# Designing a minibinder against a FeoA-like domain

The target was a ferrous iron transporter FeoA-like domain-containing protein from Ignavibacteriota, and the sequence used may represent just one domain.

Target sequence: MCNLTDFKKGSKVRIADISAGYGAKRNLMNIGLSVGDIIEIKRISSLRGPIIVLYENTEIAIGHGLAQKILAEGI

The site spanned helices, strands and loops, mixing nonpolar side chains with charged ones. Facing it was a 79-residue minibinder.

Starting design: DDEDDEEEDAAYLRQLRRRFPRLFRRLGRAMLALMEAEGKPVTLSTAGWSPEGRRAFRAFVAVREGMTPEEFRAFLERQ

Predicted structure:
């Protein structure tokens, strides 16, 4: 089990845990992401920039720090 | 292929600035905020966006890849 920044471009992963505070969890809920959801990693930045994921045909940018707090497993 | 896509995305952003300057500025600032938001719970979703808005998002994502926040800020100022 790894955080979102640990996966490479093209990986499909299932969100396993969100080890973040209430505000961060609320931000993720507002964009529709929760534990159990499946996303595809579209872009990873080597410069600690945001990661881009695809969820249900919607592209979402997630800041690097928040992405480190989202645990997922490859599928 | 990535080099060709990047030039196409850069050209798209130049056209976006001319045609939709408010959208260009809004998306550019949003992308910069995501790059500078280390440690903050910042996200940006394209849900409900027009096809043109989603294309602009992808173009900004591609162009900013490999840039520091400072480099990207300079890029936005040059446009």
């Amino acid at each position: 089990m790894c955080n979102l920044t640990d996966f490479k471009k093209g990986s499909k992963v299932r969100i396993a845990d969100i080890s973040a505070g209430y505000g961060a969890k609320r931000n993720l809920m507002n964009i529709g992401l929760s534990v159990g959801d499946i996303i595809e990693i579209k872009r990873i930045s080597s410069l600690r920039g945001p990661i881009i994921v695809l969820y249900e045909n919607t592209e979402i940018a997630i800041g690097h720090g928040l992405a480190q707090k989202i645990l997922a497993e490859g599928i | 292929d990535d080099e060709d896509d990047e030039e196409e995305d850069a050209a798209y952003l130049r056209q976006l600035r001319r045609r939709f300057p408010r959208l260009f500025r809004r998306l550019g600032r949003a992308m910069l905020a995501l790059m500078e938001a280390e440690g903050k719970p910042v996200t940006l979703s394209t849900a409900g966006w027009s096809p043109e808005g989603r294309r602009a998002f992808r173009a900004f994502v591609a162009v900013r890849e490999g840039m520091t926040p400072e480099e990207f800020r300079a890029f936005l100022e040059r446009q």

The binder laid a short strand along the target's backbone around Glu59, Ala61 and Gly63, while its second and third helices met target Pro50, Ile52 and Arg43. All structures and binding effects described here come from prediction rather than measurement. Each mutant was made from, and compared with, the running best, and every change was in the binder.

## Mutant 1: p.Glu65Tyr and p.Gly66Val

In the binder's third helix, Glu65 formed a salt bridge with target Arg43, while the adjoining loop residue Gly66 grazed target Leu47. Predicted affinity was far lower, and the starting design stayed. No reliable binding arrangement emerged. Losing the charge pair or the glycine's flexibility could have been responsible.

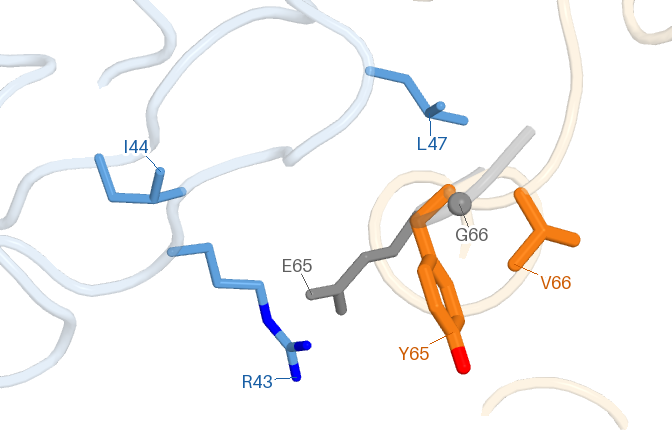
The p.Glu65Tyr and p.Gly66Val mutant is overlaid on the earlier pose near target Arg43, Ile44 and Leu47, with old side chains gray, new ones orange and target residues blue. Throughout, dashed lines are the polar contacts of just the one model drawn; a bond that most other predictions lack is treated as absent in the text.

## Mutant 2: p.Glu3Asn, p.Pro41Asp and p.Val61Ala

Binder Glu3 had no steady partner. Loop residue Pro41 rested on target Ala24 and Asn27, with a backbone hydrogen bond to the latter, and helical Val61 touched target Arg43 and Ile52. The mutant was expected to be a stronger binder and became the running best.

Asp41 lay against target Ala24 and Leu66 and formed a salt bridge with Lys69. Binder Ala61 retained target Ile52, and Asn3 remained unengaged. The new charge pair was a plausible cause, although this mutant could not separate the changes.

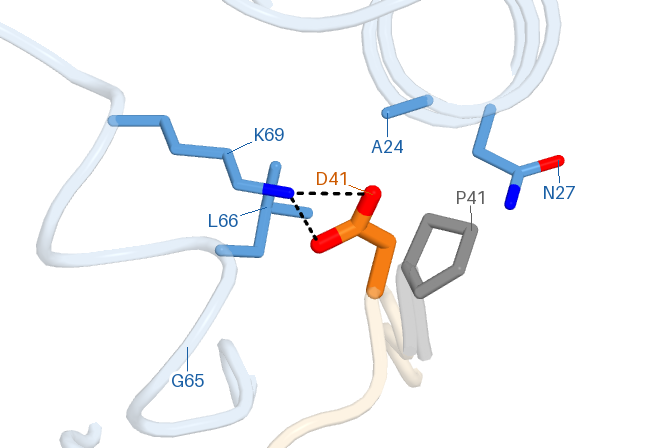
The p.Pro41Asp change is shown with target Ala24, Asn27, Leu66 and Lys69.

## Mutant 3: p.Leu34Phe

Leu34, in the binder's second helix, sat against target Pro50. The modelled interaction got much weaker, so leucine was retained. The mutant could not be placed confidently on the target, perhaps because a rigid aromatic ring did not fit where leucine had.

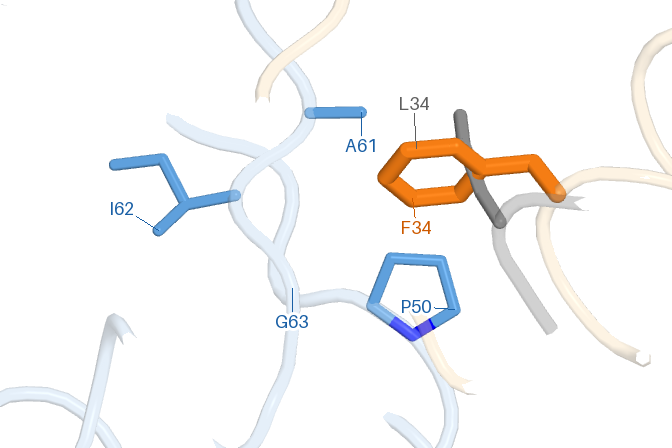
The p.Leu34Phe change is shown beside target Pro50, Ala61, Ile62 and Gly63.

## Mutant 4: p.Val42Leu

Just before the binder's strand, Val42 made a main-chain hydrogen bond with target Gly63. This change was expected to help greatly and was carried forward.

Leu42 kept the same bond. Nearby, binder Lys40 took over a backbone bond to target Gly65 from Glu38, which also lost target Arg48, and binder Leu34 gained contact with target Ala61. Leucine may have reseated the loop, but its own contacts did not explain the gain.

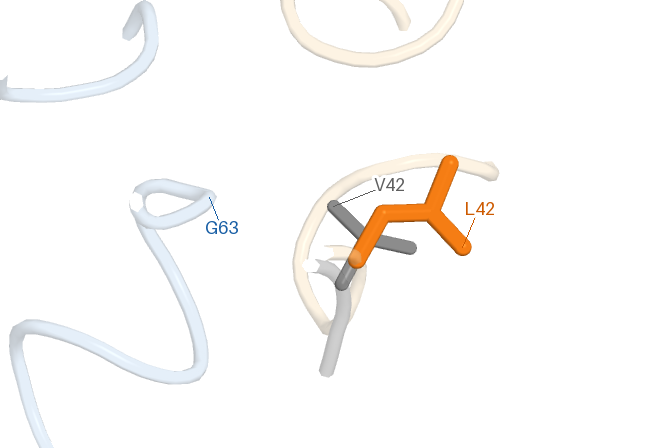
The p.Val42Leu change is shown with target Gly63.

## Mutant 5: p.Asp2Glu, p.Leu34Phe and p.Thr46Val

Binder Asp2 brushed target Lys9, Leu34 touched target Pro50 and Ala61, and loop residue Thr46 hydrogen-bonded to the backbone and side chain of target Glu59. The mutant was far inferior by the score and was discarded, having no dependable pose. Phe34 had already been damaging alone, so the cost of removing the threonine hydroxyl remained unknown.

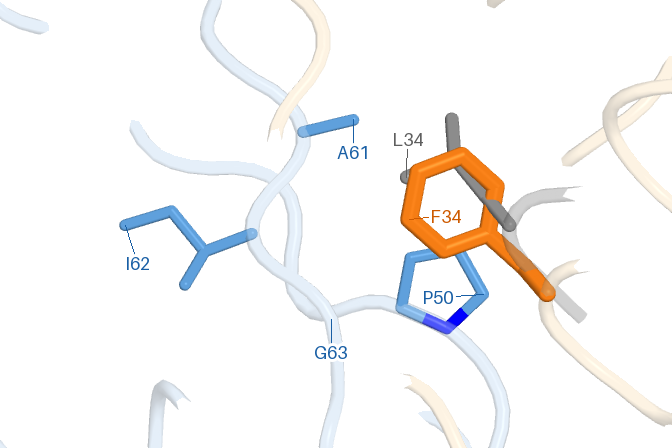
The p.Leu34Phe change appears near target Pro50 and Ala61.

## Mutant 6: p.Leu44Phe, p.Ala62Met and p.Glu65Val

Binder strand residue Leu44 paired its backbone with target Ala61. Binder Ala62 and Glu65 both touched target Arg43, the glutamate through a salt bridge. Predicted affinity fell sharply, and the running best stood. The complex was too uncertain to interpret, though added bulk and lost charge complementarity were both possible causes.

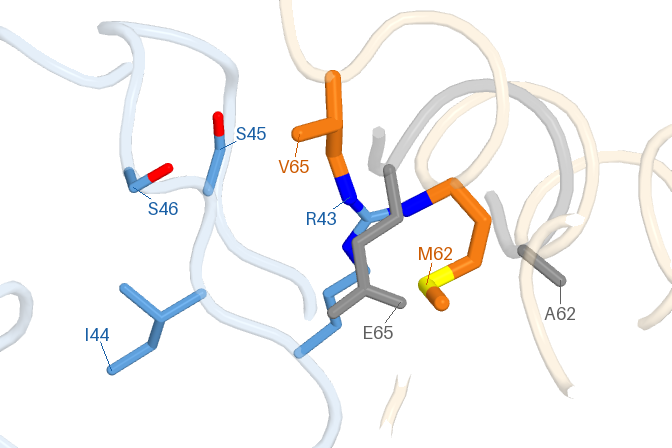
The p.Glu65Val and p.Ala62Met changes are shown by target Arg43, Ile44, Ser45 and Ser46.

## Mutant 7: p.Lys40Leu and p.Ala61Phe

The backbone of binder Lys40 bonded to target Gly65 and Leu66, and binder Ala61 nestled against target Ile52. A much weaker binder was predicted, and neither change was kept. No convincing pose was found. Phenylalanine may have overfilled a space that had accepted alanine and valine, but the loop change could also have contributed.

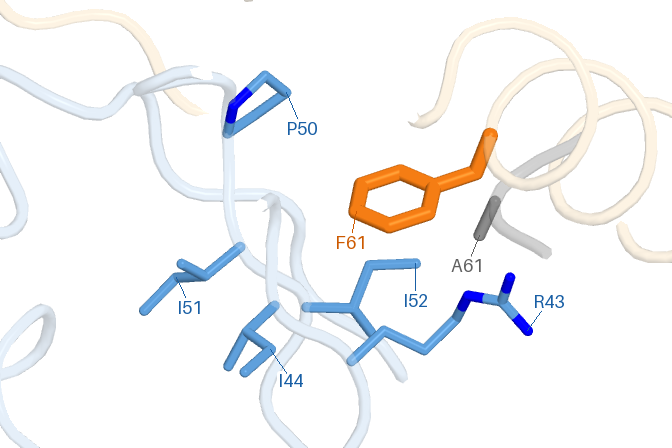
The p.Ala61Phe change is shown among target Arg43, Pro50 and Ile52.

## Mutant 8: p.Glu38Pro and p.Thr43Val

Binder loop residue Glu38 now lacked a steady partner, while strand residue Thr43 touched target Ile31. The modelled interaction got stronger, and this mutant became the running best.

Pro38 replaced binder Lys40 as the backbone partner of target Gly65, and Val43 reached both target Ile31 and Ile62. Valine resembles threonine with a methyl in place of the hydroxyl, which probably suited this nonpolar patch. Proline may have stiffened the loop, but neither change was tested alone.

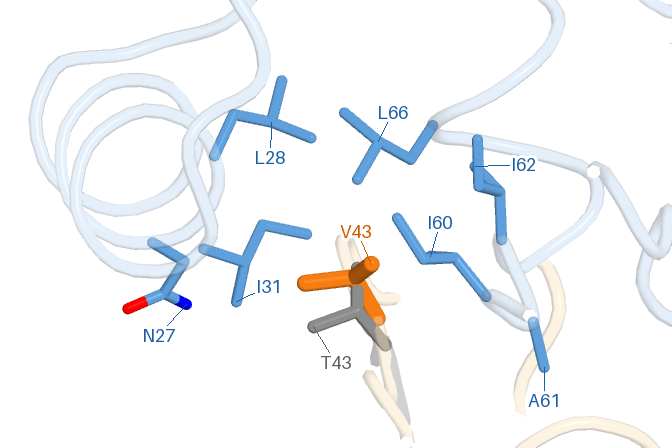
The p.Thr43Val change is shown with target Leu28, Ile31, Ile62 and Leu66.

## Mutant 9: p.Val43Phe, p.Leu44Tyr and p.Arg54Leu

Binder Val43 touched target Ile31 and Ile62, Leu44 paired with target Ala61, and helical Arg54 hydrogen-bonded to the backbone of target Asn57. Together these changes were expected to hurt badly, and they were dropped.

Phe43 spread onto target Asn27, Leu28, Ile60 and Leu66 as well, and Tyr44 preserved its backbone bond, but Leu54 lost its partner. Broader contact apparently did not make up for crowding or the missing hydrogen bond.

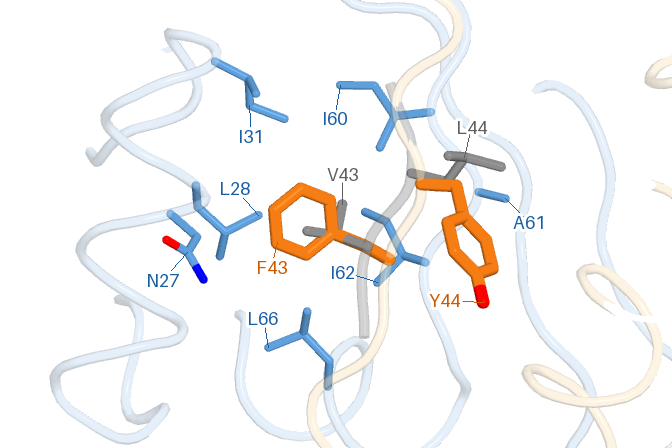
The p.Val43Phe and p.Leu44Tyr changes are shown with target Leu28, Ile31, Ala61 and Ile62.

## Mutant 10: p.Met35Leu and p.Lys40Leu

Met35, in the binder's second helix, leaned on target Pro50, while binder Lys40 only skimmed target Leu66. Predicted affinity was much lower, leaving the running best unchanged.

Leu35 made only glancing contact with target Gly49 and Pro50, and Leu40 had no steady partner. Binder Val43 also lost target Ile62. Methionine's longer reach may have mattered, although Leu40 could equally have disturbed the loop.

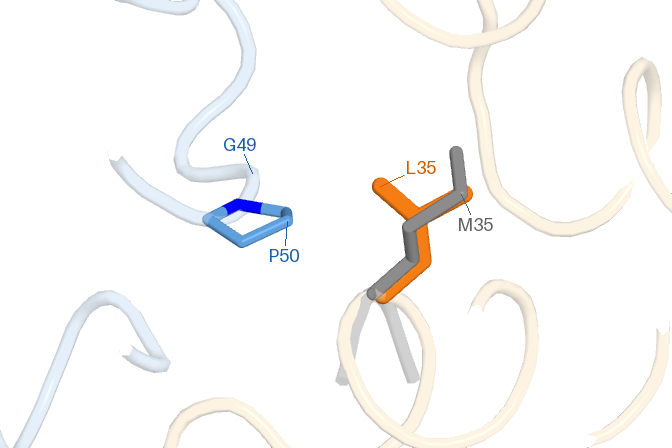
The p.Met35Leu change is shown beside target Gly49 and Pro50.

## Mutant 11: p.Asp41Ala and p.Gly66Asp

Binder Asp41 touched target Ala24 and Leu66 and paired with Lys69, whereas binder Gly66 lay just within reach of target Leu47. This mutant was expected to be a far weaker binder and was set aside.

Ala41 kept only target Ala24, and Asp66 still grazed target Leu47. The lost charge pair was the likelier cause, despite a new salt bridge between binder Arg54 and target Glu59.

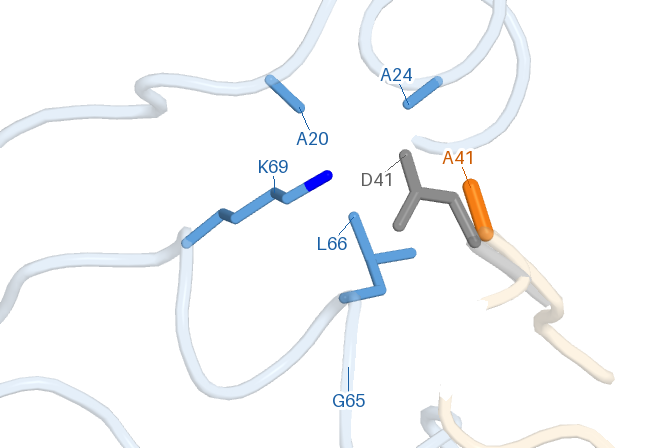
The p.Asp41Ala change is shown with target Ala24, Leu66 and Lys69.

## Mutant 12: p.Gly66Asp

Here binder Gly66, with its marginal contact to target Leu47, was changed alone. Predicted affinity was about the same, and glycine stayed. Asp66 merely brushed target Ser46 and Leu47. This tolerance pointed to p.Asp41Ala as the source of the previous mutant's loss.

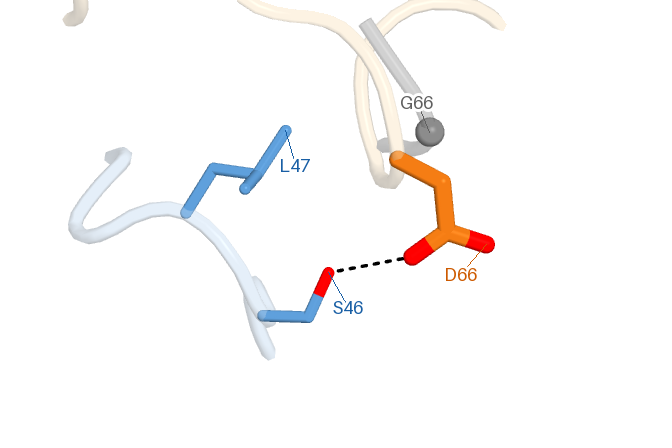
The p.Gly66Asp change is shown near target Ser46 and Leu47.

## Mutant 13: p.Met31Gln and p.Leu44Phe

Binder Met31, in the second helix, lightly touched target Pro50, and Leu44 paired with target Ala61. The modelled interaction weakened greatly, so the mutant was not kept.

Gln31 made no steady contact. Phe44 held its backbone bond, but the binder shifted, gaining salt bridges from Asp5 and Asp9 to target Arg48 while losing packing against target Ile31 and Glu59. Either change might have altered the binder's internal packing.

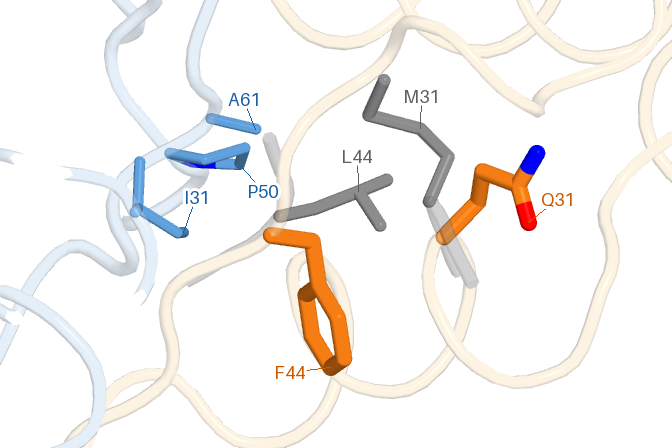
The p.Leu44Phe and p.Met31Gln changes are shown with target Ile31, Pro50 and Ala61.

## Mutant 14: p.Met35Tyr, p.Thr46Tyr and p.Glu65Tyr

Binder Met35 contacted target Pro50, Thr46 bonded to the backbone of target Glu59, and Glu65 paired with target Arg43. By the score this mutant was far inferior, and it was discarded. Its placement was unreliable. Bulky rings had replaced residues at separate contact points, so none could be singled out.

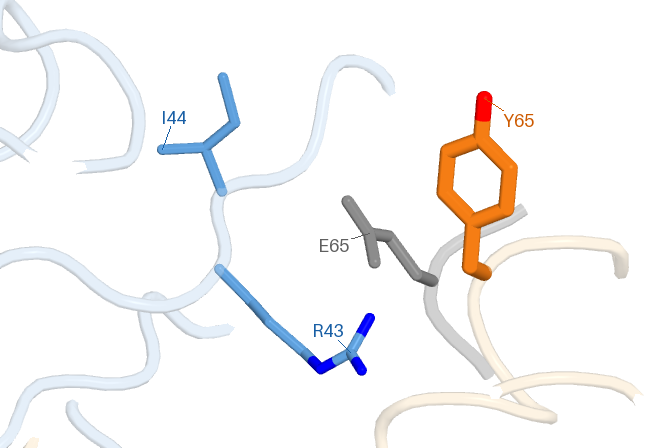
The p.Glu65Tyr change is overlaid on the earlier pose beside target Arg43 and Ile44.

## Mutant 15: p.Ala47Val

In the loop following the binder's strand, Ala47 made faint contact with target Thr58. The change was expected to hurt, and alanine was retained. Val47 came no more firmly against that threonine. The contacts offered no explanation, though a branched side chain may have strained the loop.

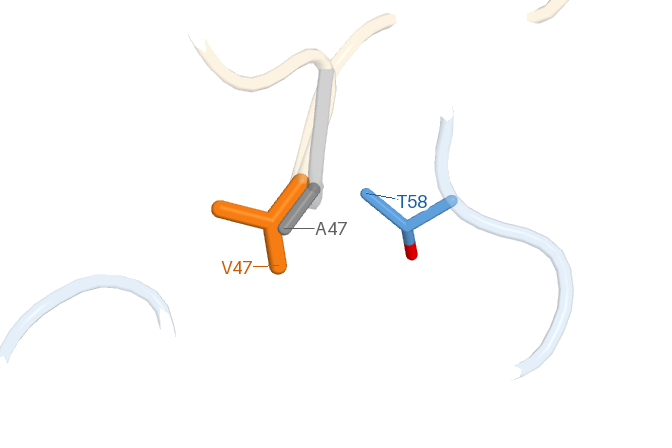
The p.Ala47Val change is shown with target Thr58.

## Mutant 16: p.Gly28Ala, p.Leu44Phe and p.Phe60Leu

Binder helix residues Gly28 and Phe60 had no steady target contacts, while Leu44 paired with target Ala61. Predicted affinity dropped steeply, and the changes were rejected.

Phe44 kept its backbone bond and now also pressed on target Ala61, while Ala28 and Leu60 remained unengaged. The contacts did not account for the loss, which may have arisen within the binder's fold.

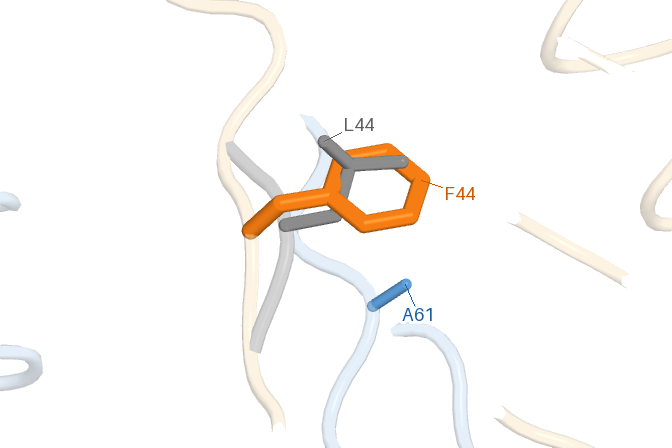
The p.Leu44Phe change is shown beside target Ala61.

## The resulting design

Mutant 8 was the overall best, carrying p.Glu3Asn, p.Glu38Pro, p.Pro41Asp, p.Val42Leu, p.Thr43Val and p.Val61Ala. It was expected to bind far more strongly than the starting design, and its interface was predicted with confidence.

Final sequence: DDNDDEEEDAAYLRQLRRRFPRLFRRLGRAMLALMEAPGKDLVLSTAGWSPEGRRAFRAFAAVREGMTPEEFRAFLERQ

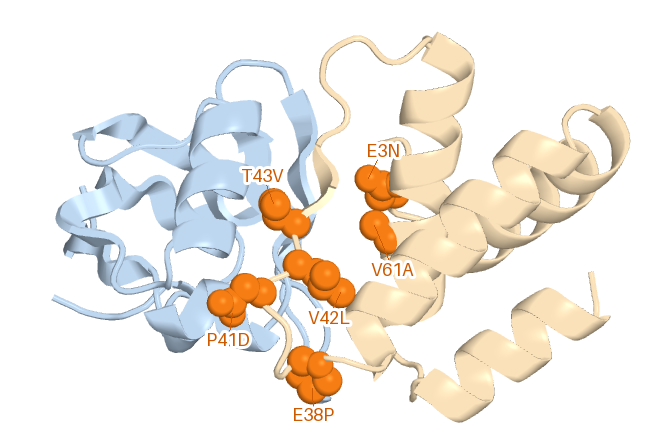
The whole final complex is shown with the target pale blue, the binder pale orange and side chains differing from the start as orange spheres.

## What the predictions favored

The predictions favored backbone pairing from binder positions 38, 42, 44 and 46 to target Gly65, Gly63, Ala61 and Glu59, respectively. Leucine at binder position 42 gave the clearest isolated gain. Acidic side chains suited binder positions 41 and 65, opposite target Lys69 and Arg43, with firmer evidence for Asp41. Binder Arg54, Arg58 and Arg64 supplied polar links to target Asn57, Glu59 and Pro50.

Nonpolar contacts of modest size completed the favored interface: binder Val43 against target Ile31 and Ile62, binder Leu34 and Met35 against target Pro50, and binder Ala61 and the existing Phe57 against target Ile52.

The changes to avoid were p.Leu34Phe, p.Ala47Val and loss of the charge at binder position 41. Every mutant that introduced an aromatic ring, including those at binder position 44, had much lower predicted affinity, although only Phe34 was tested alone.